Engineer: The target is a four helix bundle protein from unclassified Candidatus Saccharibacteria, possibly just one domain of it.

Target sequence: MTGKIQNFTQLDAWRQSHELVLEVFRHCKKMPQYDSLKQQMERSALSITSNIAEGFGRQSFQDKKHFYIIARGSGYELLNQLIVAKDTGRLGEEEFDKLTQFSLDSTRLIHGLIRSLVKNDNTNS

Starting minibinder sequence: MSEEEEEELEEEIEELIDEAFDAVDSGDIPAIRKLLPKIQALSRRINNEEYKKEIRDALIALRYMESR

Modelled complex:
Amino acid sequence: MTGKIQNFTQLDAWRQSHELVLEVFRHCKKMPQYDSLKQQMERSALSITSNIAEGFGRQSFQDKKHFYIIARGSGYELLNQLIVAKDTGRLGEEEFDKLTQFSLDSTRLIHGLIRSLVKNDNTNS
Amino acid sequence: MSEEEEEELEEEIEELIDEAFDAVDSGDIPAIRKLLPKIQALSRRINNEEYKKEIRDALIALRYMESR
């Protein structure tokens, strides 16, 4: 109604996930160029924001939910990769704590988007 | 499994997945501990690949929060 969100960059979920992407890329710059875990982390992080943007642009609640669920899954995929990065010595404890908190903040906000679609779908049925 | 039984299972899974992420978001460790075995049991019964993926995501979240 009032205060319409007109662009996916205005979504809190996207903004928090974008901050996560920037932090992941900053850490990954310190890793060897062809490290396969680096490439997976970058891909997973970008998948979060990409799927939020895709879901925002979809018309149906079912399509939106589909893409937001993929975004949430990419966030937990990244969380798993952060654990591997810590356990293999690629990521220090302080950076691990920071990045995992950013990841959880992102997935919490994405879950909020998914929950809001279920509530709206129930009221529209 | 009948179509009606599959729909009922899918509804149960959706509800438990939502509860799992709610518990993760609130840091409710007692709820997380109760949800883990329920979601693990459902992972054995479901054949739908999309739900299998959501269950895997929920288990990652629940286990991480429990071990913190």
């Amino acid at each position: 109604m009032t205060g319409k969100i007109q662009n996916f960059t205005q979504l809190d979920a996207w903004r928090q996930s974008h901050e996560l992407v920037l932090e992941v890329f900053r850490h990954c710059k310190k890793m060897p160029q062809y490290d396969s875990l680096k490439q997976q982390m970058e891909r997973s992080a970008l998948s979060i924001t990409s799927n939020i943007a895709e879901g925002f642009g979809r018309q149906s609640f079912q399509d939106k939910k589909h893409f937001y669920i993929i975004a949430r899954g990419s966030g937990y995929e990244l969380l798993n990769q952060l654990i591997v990065a810590k356990d293999t010595g690629r990521l220090g404890e302080e950076e691990f704590d920071k990045l995992t908190q950013f990841s959880l903040d992102s997935t919490r906000l994405i879950h909020g988007l998914i929950r809001s679609l279920v509530k709206n779908d129930n009221t529209n049925s | 499994m009948s179509e009606e039984e599959e729909e009922e299972l899918e509804e149960e899974i959706e509800e438990l997945i939502d509860e799992a992420f709610d518990a993760v978001d609130s840091g409710d460790i007692p709820a997380i501990r109760k949800l883990l075995p329920k979601i693990q049991a459902l992972s054995r019964r479901i054949n739908n690949e999309e739900y299998k993926k959501e269950i895997r995501d929920a288990l990652i979240a629940l286990r991480y929060m429990e071990s913190r």

All structures and binding effects discussed here are computed predictions rather than measurements.

What does A61L/R68E do to the starting design?

Analyst: The binder's Ala61, in helix 3, rests against target Tyr76, while its loop residue Arg68 only grazes target Gln101 and Leu104. The pair is expected to hurt badly, and no reliable binding pose emerges. Leucine may be too large for the space beside Tyr76, but the charge reversal at 68 could also contribute.

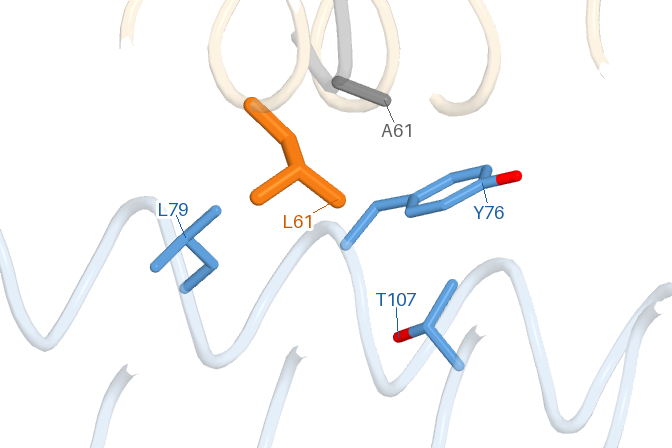
A61L near target Tyr76, Leu79 and Thr107, with the old side chain gray, the new one orange and target residues blue. Only one of the repeated predictions is pictured each time, with dashes for its possible hydrogen bonds; the text counts only contacts that most of the models share.

Engineer: How about D22E/Y64Q?

Analyst: Binder Asp22, in helix 1, hydrogen-bonds to target His111 and forms a salt bridge with Arg115. Binder Tyr64, in helix 3, lies against the target's hydrophobic Leu79, Ile83 and Leu104. Predicted affinity falls sharply, with no trustworthy placement of the binder. A longer acid might misalign the polar contacts, and glutamine offers less nonpolar surface than tyrosine, but their effects can't be separated.

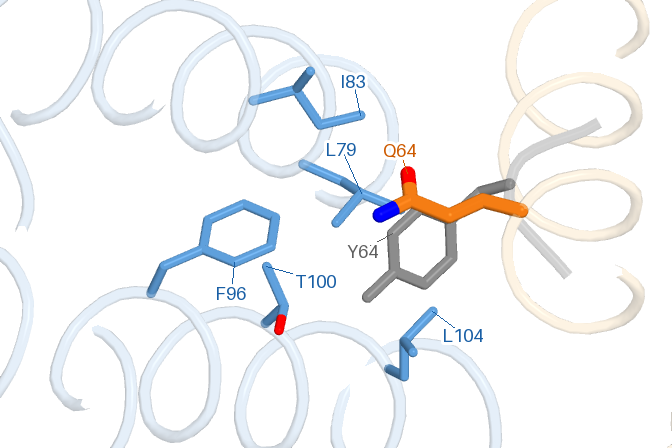
Y64Q beside target Leu79, Ile83, Phe96, Thr100 and Leu104.

Engineer: What happens with K53E?

Analyst: Binder Lys53, in helix 3, just brushes target Gly73. The mutation is disfavored by the calculation. The glutamate finds no lasting contact, so direct interactions explain little. One possibility is that extra negative charge is unwelcome near the target's Glu77.

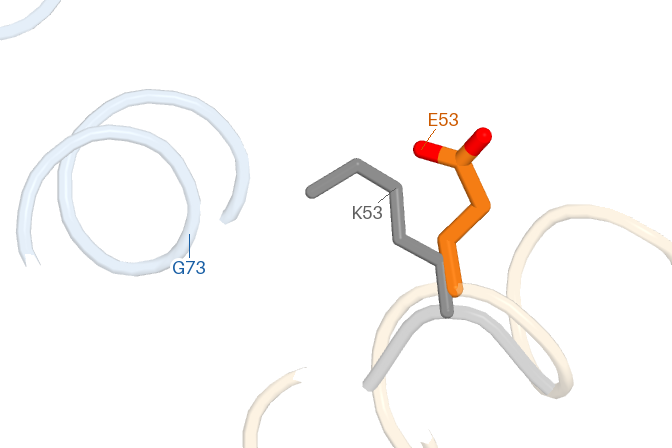
K53E near target Gly73.

Engineer: And F21E/R68Y?

Analyst: Binder Phe21, in helix 1, nestles among target Arg72, Tyr76 and His111, while Arg68 has only its glancing contacts. This variant is computed to be strongly unfavorable. Glu21 keeps those three neighbors, adding a salt bridge to Arg72 and a hydrogen bond to Tyr76. Tyr68 meets target Lys86 and Phe96 and hydrogen-bonds to Asp87, and helix 3 rearranges its contacts. The new polar bonds may not repay the cost of burying a charge in place of a ring, though either mutation could be responsible.

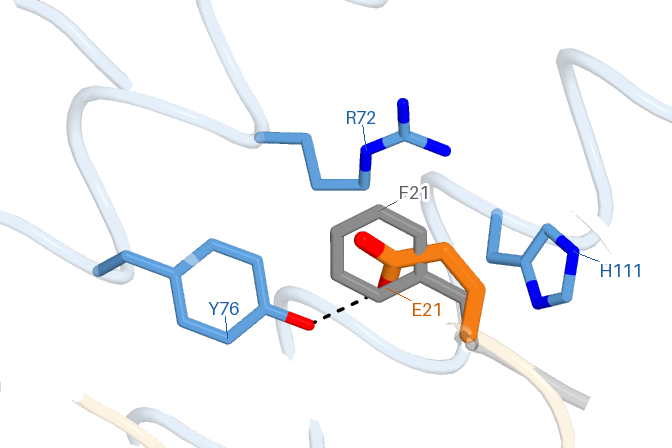
F21E among target Arg72, Tyr76 and His111.

Engineer: What about D57Y?

Analyst: The binder's Asp57, in helix 3, sits against target Gly73. Predicted affinity falls. The tyrosine covers target Gly73, Tyr76 and Glu77 and hydrogen-bonds to Glu77. However, binder Glu54 loses its salt bridge to target Arg72, and binder Ile60 comes off Tyr76. The large ring seems to gain its contacts at its neighbors' expense.

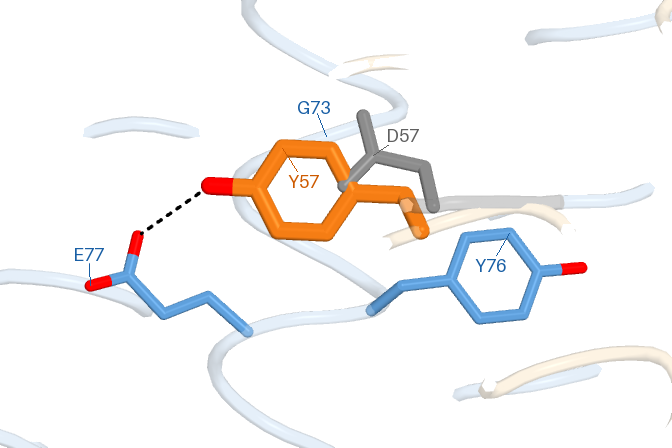
D57Y beside target Gly73, Tyr76 and Glu77.

Engineer: And D57M, at the same position?

Analyst: Replacing the aspartate over Gly73 with methionine is expected to hurt a great deal. Met57 lies against target Tyr76 and Glu77 instead, with no hydrogen bond. Binder Arg68 gains one to target Gln101, but Glu54 leaves target Ile69 and Ile60 again leaves Tyr76. Methionine may disturb the seating of helix 3 while giving Glu77 no polar partner.

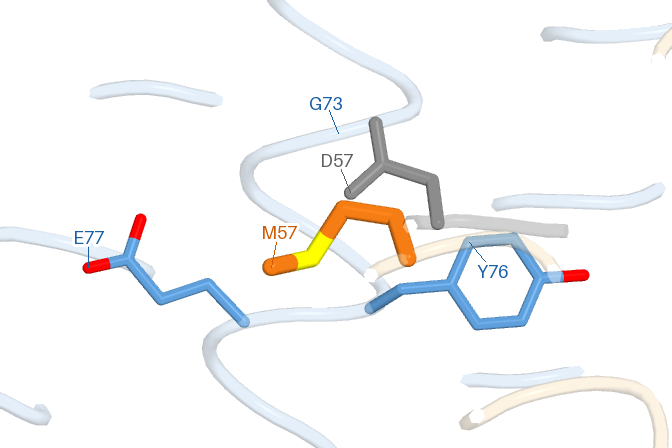
D57M beside target Gly73, Tyr76 and Glu77.

Engineer: How does F21R fare?

Analyst: It removes the binder's phenyl ring from between target Arg72, Tyr76 and His111. The calculation strongly disfavors it and cannot settle on a pose. Putting a flexible positive side chain beside Arg72 plausibly adds repulsion to the loss of ring packing.

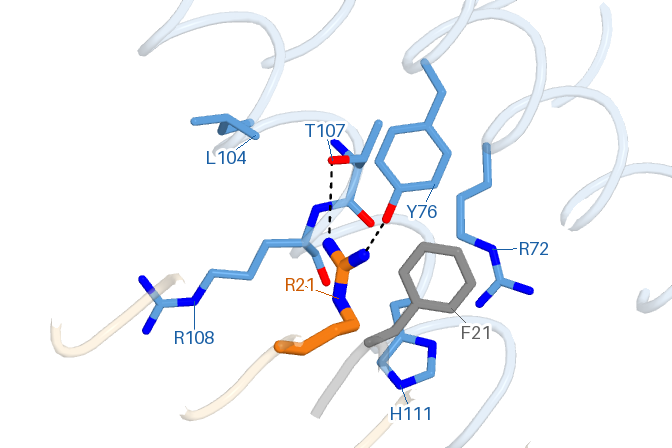
F21R with target Arg72, Tyr76, Leu104, Thr107, Arg108 and His111.

Engineer: What does V24Y do?

Analyst: Binder Val24, in helix 1, makes only slight contact with target Tyr76. Predicted affinity drops steeply. The new tyrosine hydrogen-bonds to target Gln101 and leans on Arg108, but the whole binder shifts. Its Phe21 trades target Arg72 and Tyr76 for Thr107 and Arg108, and its Asp22 loses the hydrogen bond to His111. There is probably no room for a ring here in the original pose.

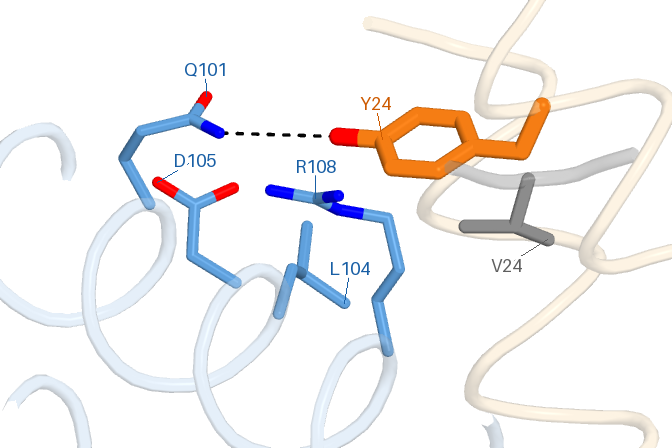
V24Y near target Gln101, Leu104, Asp105 and Arg108, with the old binder laid onto the new pose.

Engineer: And F21L/M65L?

Analyst: Along with Phe21 in its three-residue pocket, this changes binder Met65, in helix 3, which skims target Leu104. The result is computed to be very unfavorable. The pose moves, leaving Leu21 only grazing target Leu104 and Arg108, and Leu65 without a stable contact. Binder Asp22 loses both His111 and Arg115, despite new salt bridges elsewhere. Leucine may fill the pocket less well than a flat ring, although this pair doesn't isolate it.

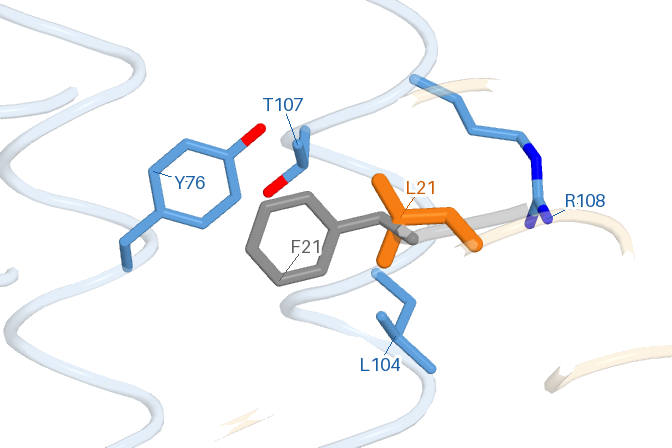
F21L near target Tyr76, Leu104, Thr107 and Arg108, with the old binder superposed on the new pose.

Engineer: What about F21Y?

Analyst: This adds just a hydroxyl to the ring held by target Arg72, Tyr76 and His111. It is expected to hurt severely. Tyr21 keeps all three neighbors, but binder Glu54 loses its bridge to Arg72 and Ile60 loses Tyr76. Target Glu77 gains a salt bridge from binder Lys53, yet also sits close to the like-charged Asp57. The pocket may be unable to take the hydroxyl without unsettling helix 3.

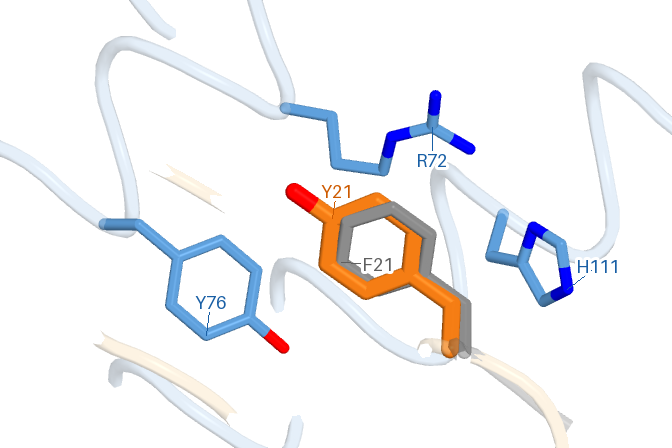
F21Y among target Arg72, Tyr76 and His111.

Engineer: How does D18L/G27E fare?

Analyst: Binder Asp18, in helix 1, forms a salt bridge with target Arg115, and the binder's loop residue Gly27 has no regular partner. Predicted affinity rises, and this variant becomes the parent. Leu18 lies against target Arg115 and Val118, while Glu27 lightly touches Arg108. Leucine may suit the nonpolar surface of valine and the arginine stem, and Glu27 may add some charge attraction. Neither can take sole credit.

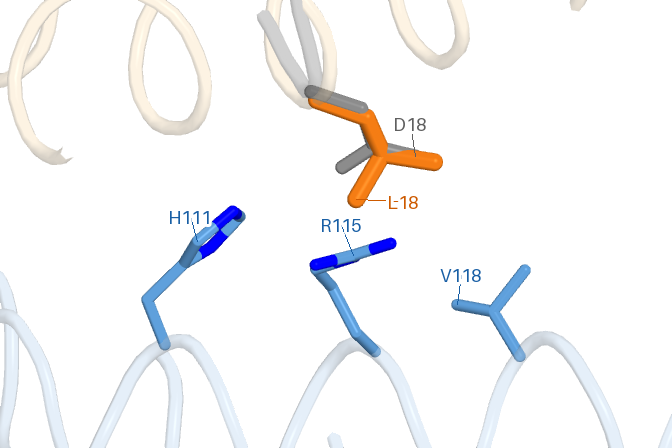
D18L beside target His111, Arg115 and Val118.

Engineer: On that parent, what does V24I/Y64R do?

Analyst: Binder Val24 grazes target Tyr76, and Tyr64 covers the patch around target Leu79, Ile83 and Leu104. Predicted affinity is essentially unchanged, so the parent stays. Ile24 grazes Tyr76 as valine did. Arg64 lies along target Leu79 and Phe96, forms a salt bridge with Asp97 and hydrogen-bonds to Thr100. Its long stem and polar tip may together compensate for the ring.

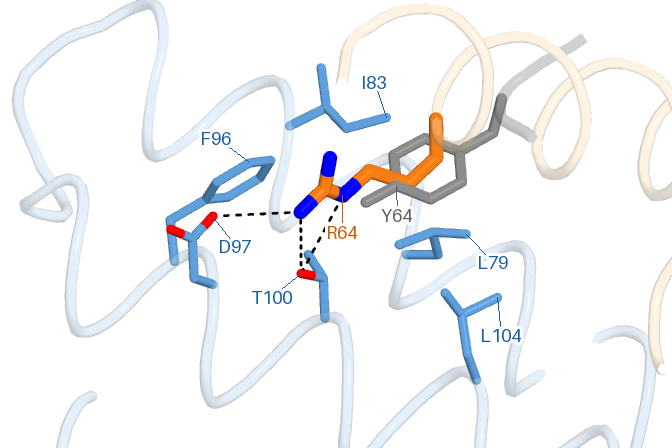
Y64R with target Leu79, Ile83, Phe96, Asp97, Thr100 and Leu104.

Engineer: And V24W?

Analyst: The binder's small valine at the edge of target Tyr76 becomes the largest aromatic residue. The calculation disfavors this heavily. Trp24 settles against target Leu104 and Arg108 in a shifted pose. Binder Leu18 loses target Val118, and binder Asp25 loses a backbone hydrogen bond with Arg108. As with tyrosine, bulk here appears to push helix 1 out of place.

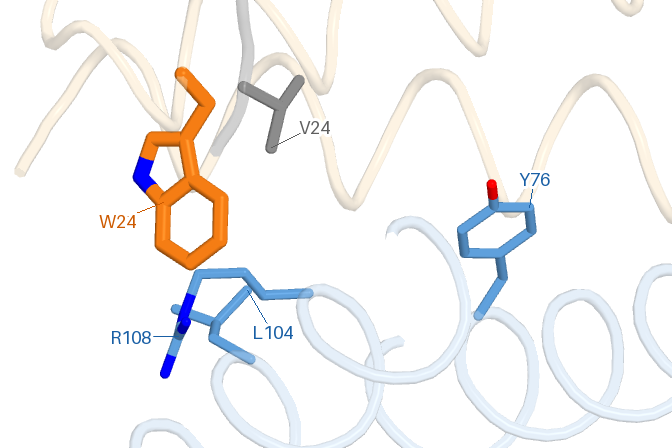
V24W near target Tyr76, Leu104 and Arg108.

Engineer: What happens with F21Y/E54R?

Analyst: Binder Phe21 occupies its pocket, while Glu54, in helix 3, rests on target Ile69 and pairs with Arg72. Predicted affinity falls a long way. Tyr21 keeps the ring's neighbors and Arg54 still touches Ile69, but the salt bridge gives way to two nearby positive charges. That probably costs something, though F21Y alone was already strongly disfavored in the earlier parent.

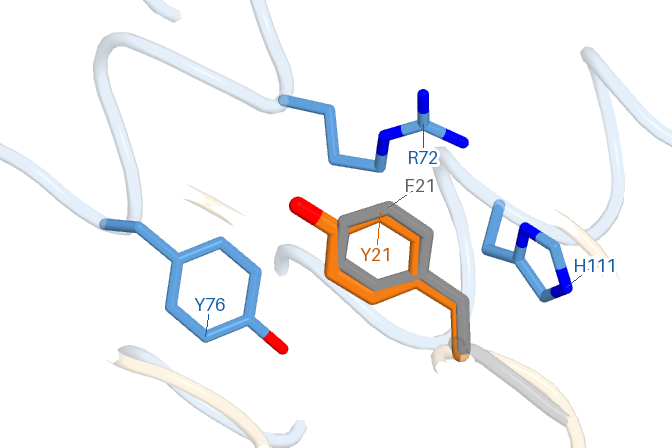
F21Y with target Arg72, Tyr76 and His111.

Engineer: And F21L/D25H?

Analyst: Besides the pocket ring, this replaces binder Asp25, in helix 1, which lies against target Arg108 and shares a backbone hydrogen bond with it. The pair is computed to be highly unfavorable. The binder adopts a different pose, with Leu21 on target Leu104 and His25 just reaching Gln101 and Asp105. Both variants carrying Leu21 leave the original pose, suggesting that the ring anchors it, but losing the acid near Arg108 may matter too.

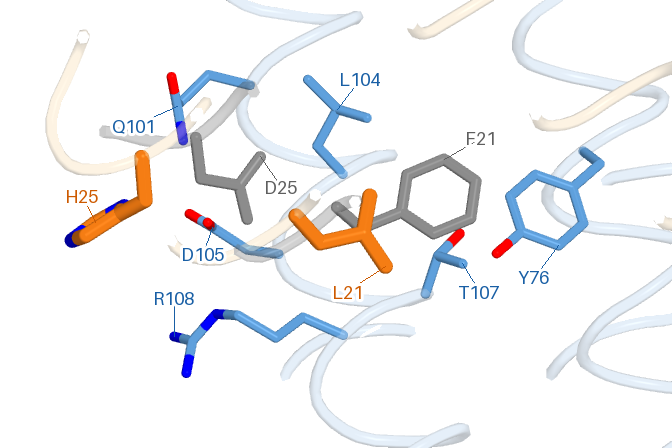
F21L/D25H near target Tyr76, Gln101, Leu104, Asp105, Thr107 and Arg108, with the old binder laid onto the new pose.

Engineer: What about D57H?

Analyst: Binder Asp57 still sits against target Gly73. Histidine is expected to help, and this variant becomes the parent. His57 retains Gly73 and hydrogen-bonds to target Glu77, although binder Asp25 loses its backbone bond with Arg108. Tyrosine also bonded to Glu77, and both it and methionine removed the negative charge, so neither feature alone explains the gain. Histidine may be compact enough to supply the bond without displacing Glu54 or Ile60, though those earlier variants had a different parent.

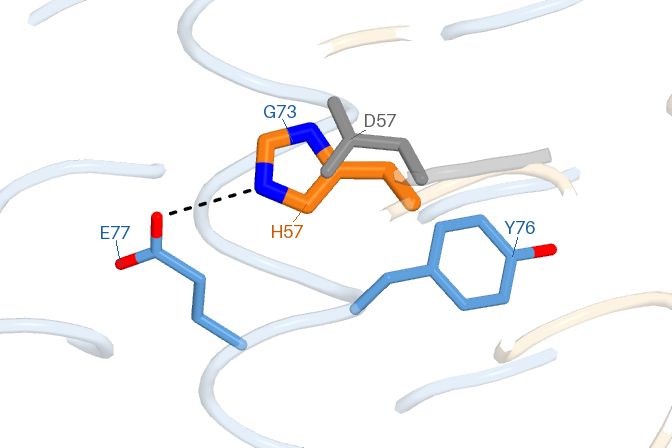
D57H beside target Gly73, Tyr76 and Glu77.

Engineer: How does F21W/D25I fare?

Analyst: Binder Phe21 lies among target Arg72, Tyr76 and His111, and Asp25 rests on Arg108. The variant is strongly disfavored by the calculation and yields no dependable pose. Tryptophan may overfill the pocket, and isoleucine removes an acid beside a positive charge. Their shares are unknown.

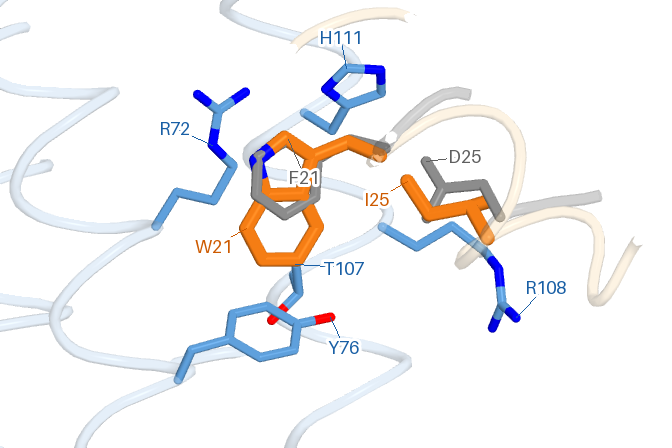
F21W/D25I with target Arg72, Tyr76, Thr107, Arg108 and His111.

Engineer: And A20L?

Analyst: Binder Ala20, in helix 1, has no consistent contact with the target. The mutation is computed to be favorable and is carried forward. Leu20 makes no steady contact either. Elsewhere, binder Glu14 gains a salt bridge to target Lys65, Val24 settles on Tyr76, and Asp25 recovers its backbone bond with Arg108, while Arg68 loses a hydrogen bond to Gln101. The effect looks indirect, perhaps through packing within the binder that adjusts helix 1.

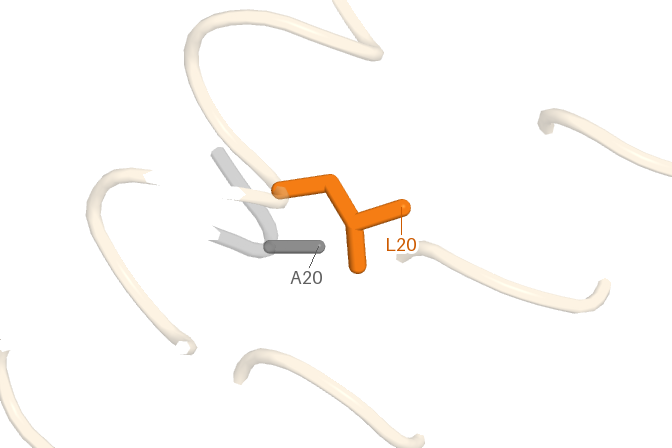
A20L, with no target residue close enough to be drawn.

Engineer: Which design is best overall, and what does this target want from a binder?

Analyst: The best combines D18L/A20L/G27E/D57H. Its predicted binding is far better than the starting design's, and its interface is modelled with confidence.

Final sequence: MSEEEEEELEEEIEELILELFDAVDSEDIPAIRKLLPKIQALSRRINNEEYKKEIRHALIALRYMESR

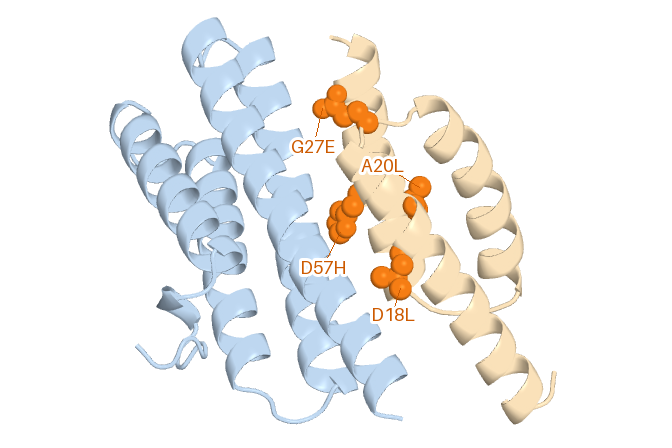
The final complex, with the target pale blue, the binder pale orange and side chains that differ from the start as orange spheres.

On binder helix 1, the predictions favor phenylalanine at 21, among target Arg72, Tyr76 and His111, and a modest aliphatic residue at 24. The best design keeps aspartates at 22 and 25, facing target His111, Arg115 and Arg108, though neither was changed alone. Leucine at 18, against Arg115 and Val118, is favored together with glutamate at 27, and leucine at 20 seems to help indirectly.

On helix 3, the favored arrangement has glutamate at 54 opposite target Arg72, histidine at 57 bonding to Glu77, and Ile60 and the small Ala61 against Tyr76. Position 64 appears to need a long or aromatic side chain over target Leu79 and Phe96, with tyrosine retained and arginine apparently tolerated.

The predictions argue against replacing Phe21, even with tyrosine, and against large rings at 24, glutamate at 53, and tyrosine or methionine at 57. Across these variants, new contacts rarely pay in the calculation when they dislodge the ones that seat the two helices.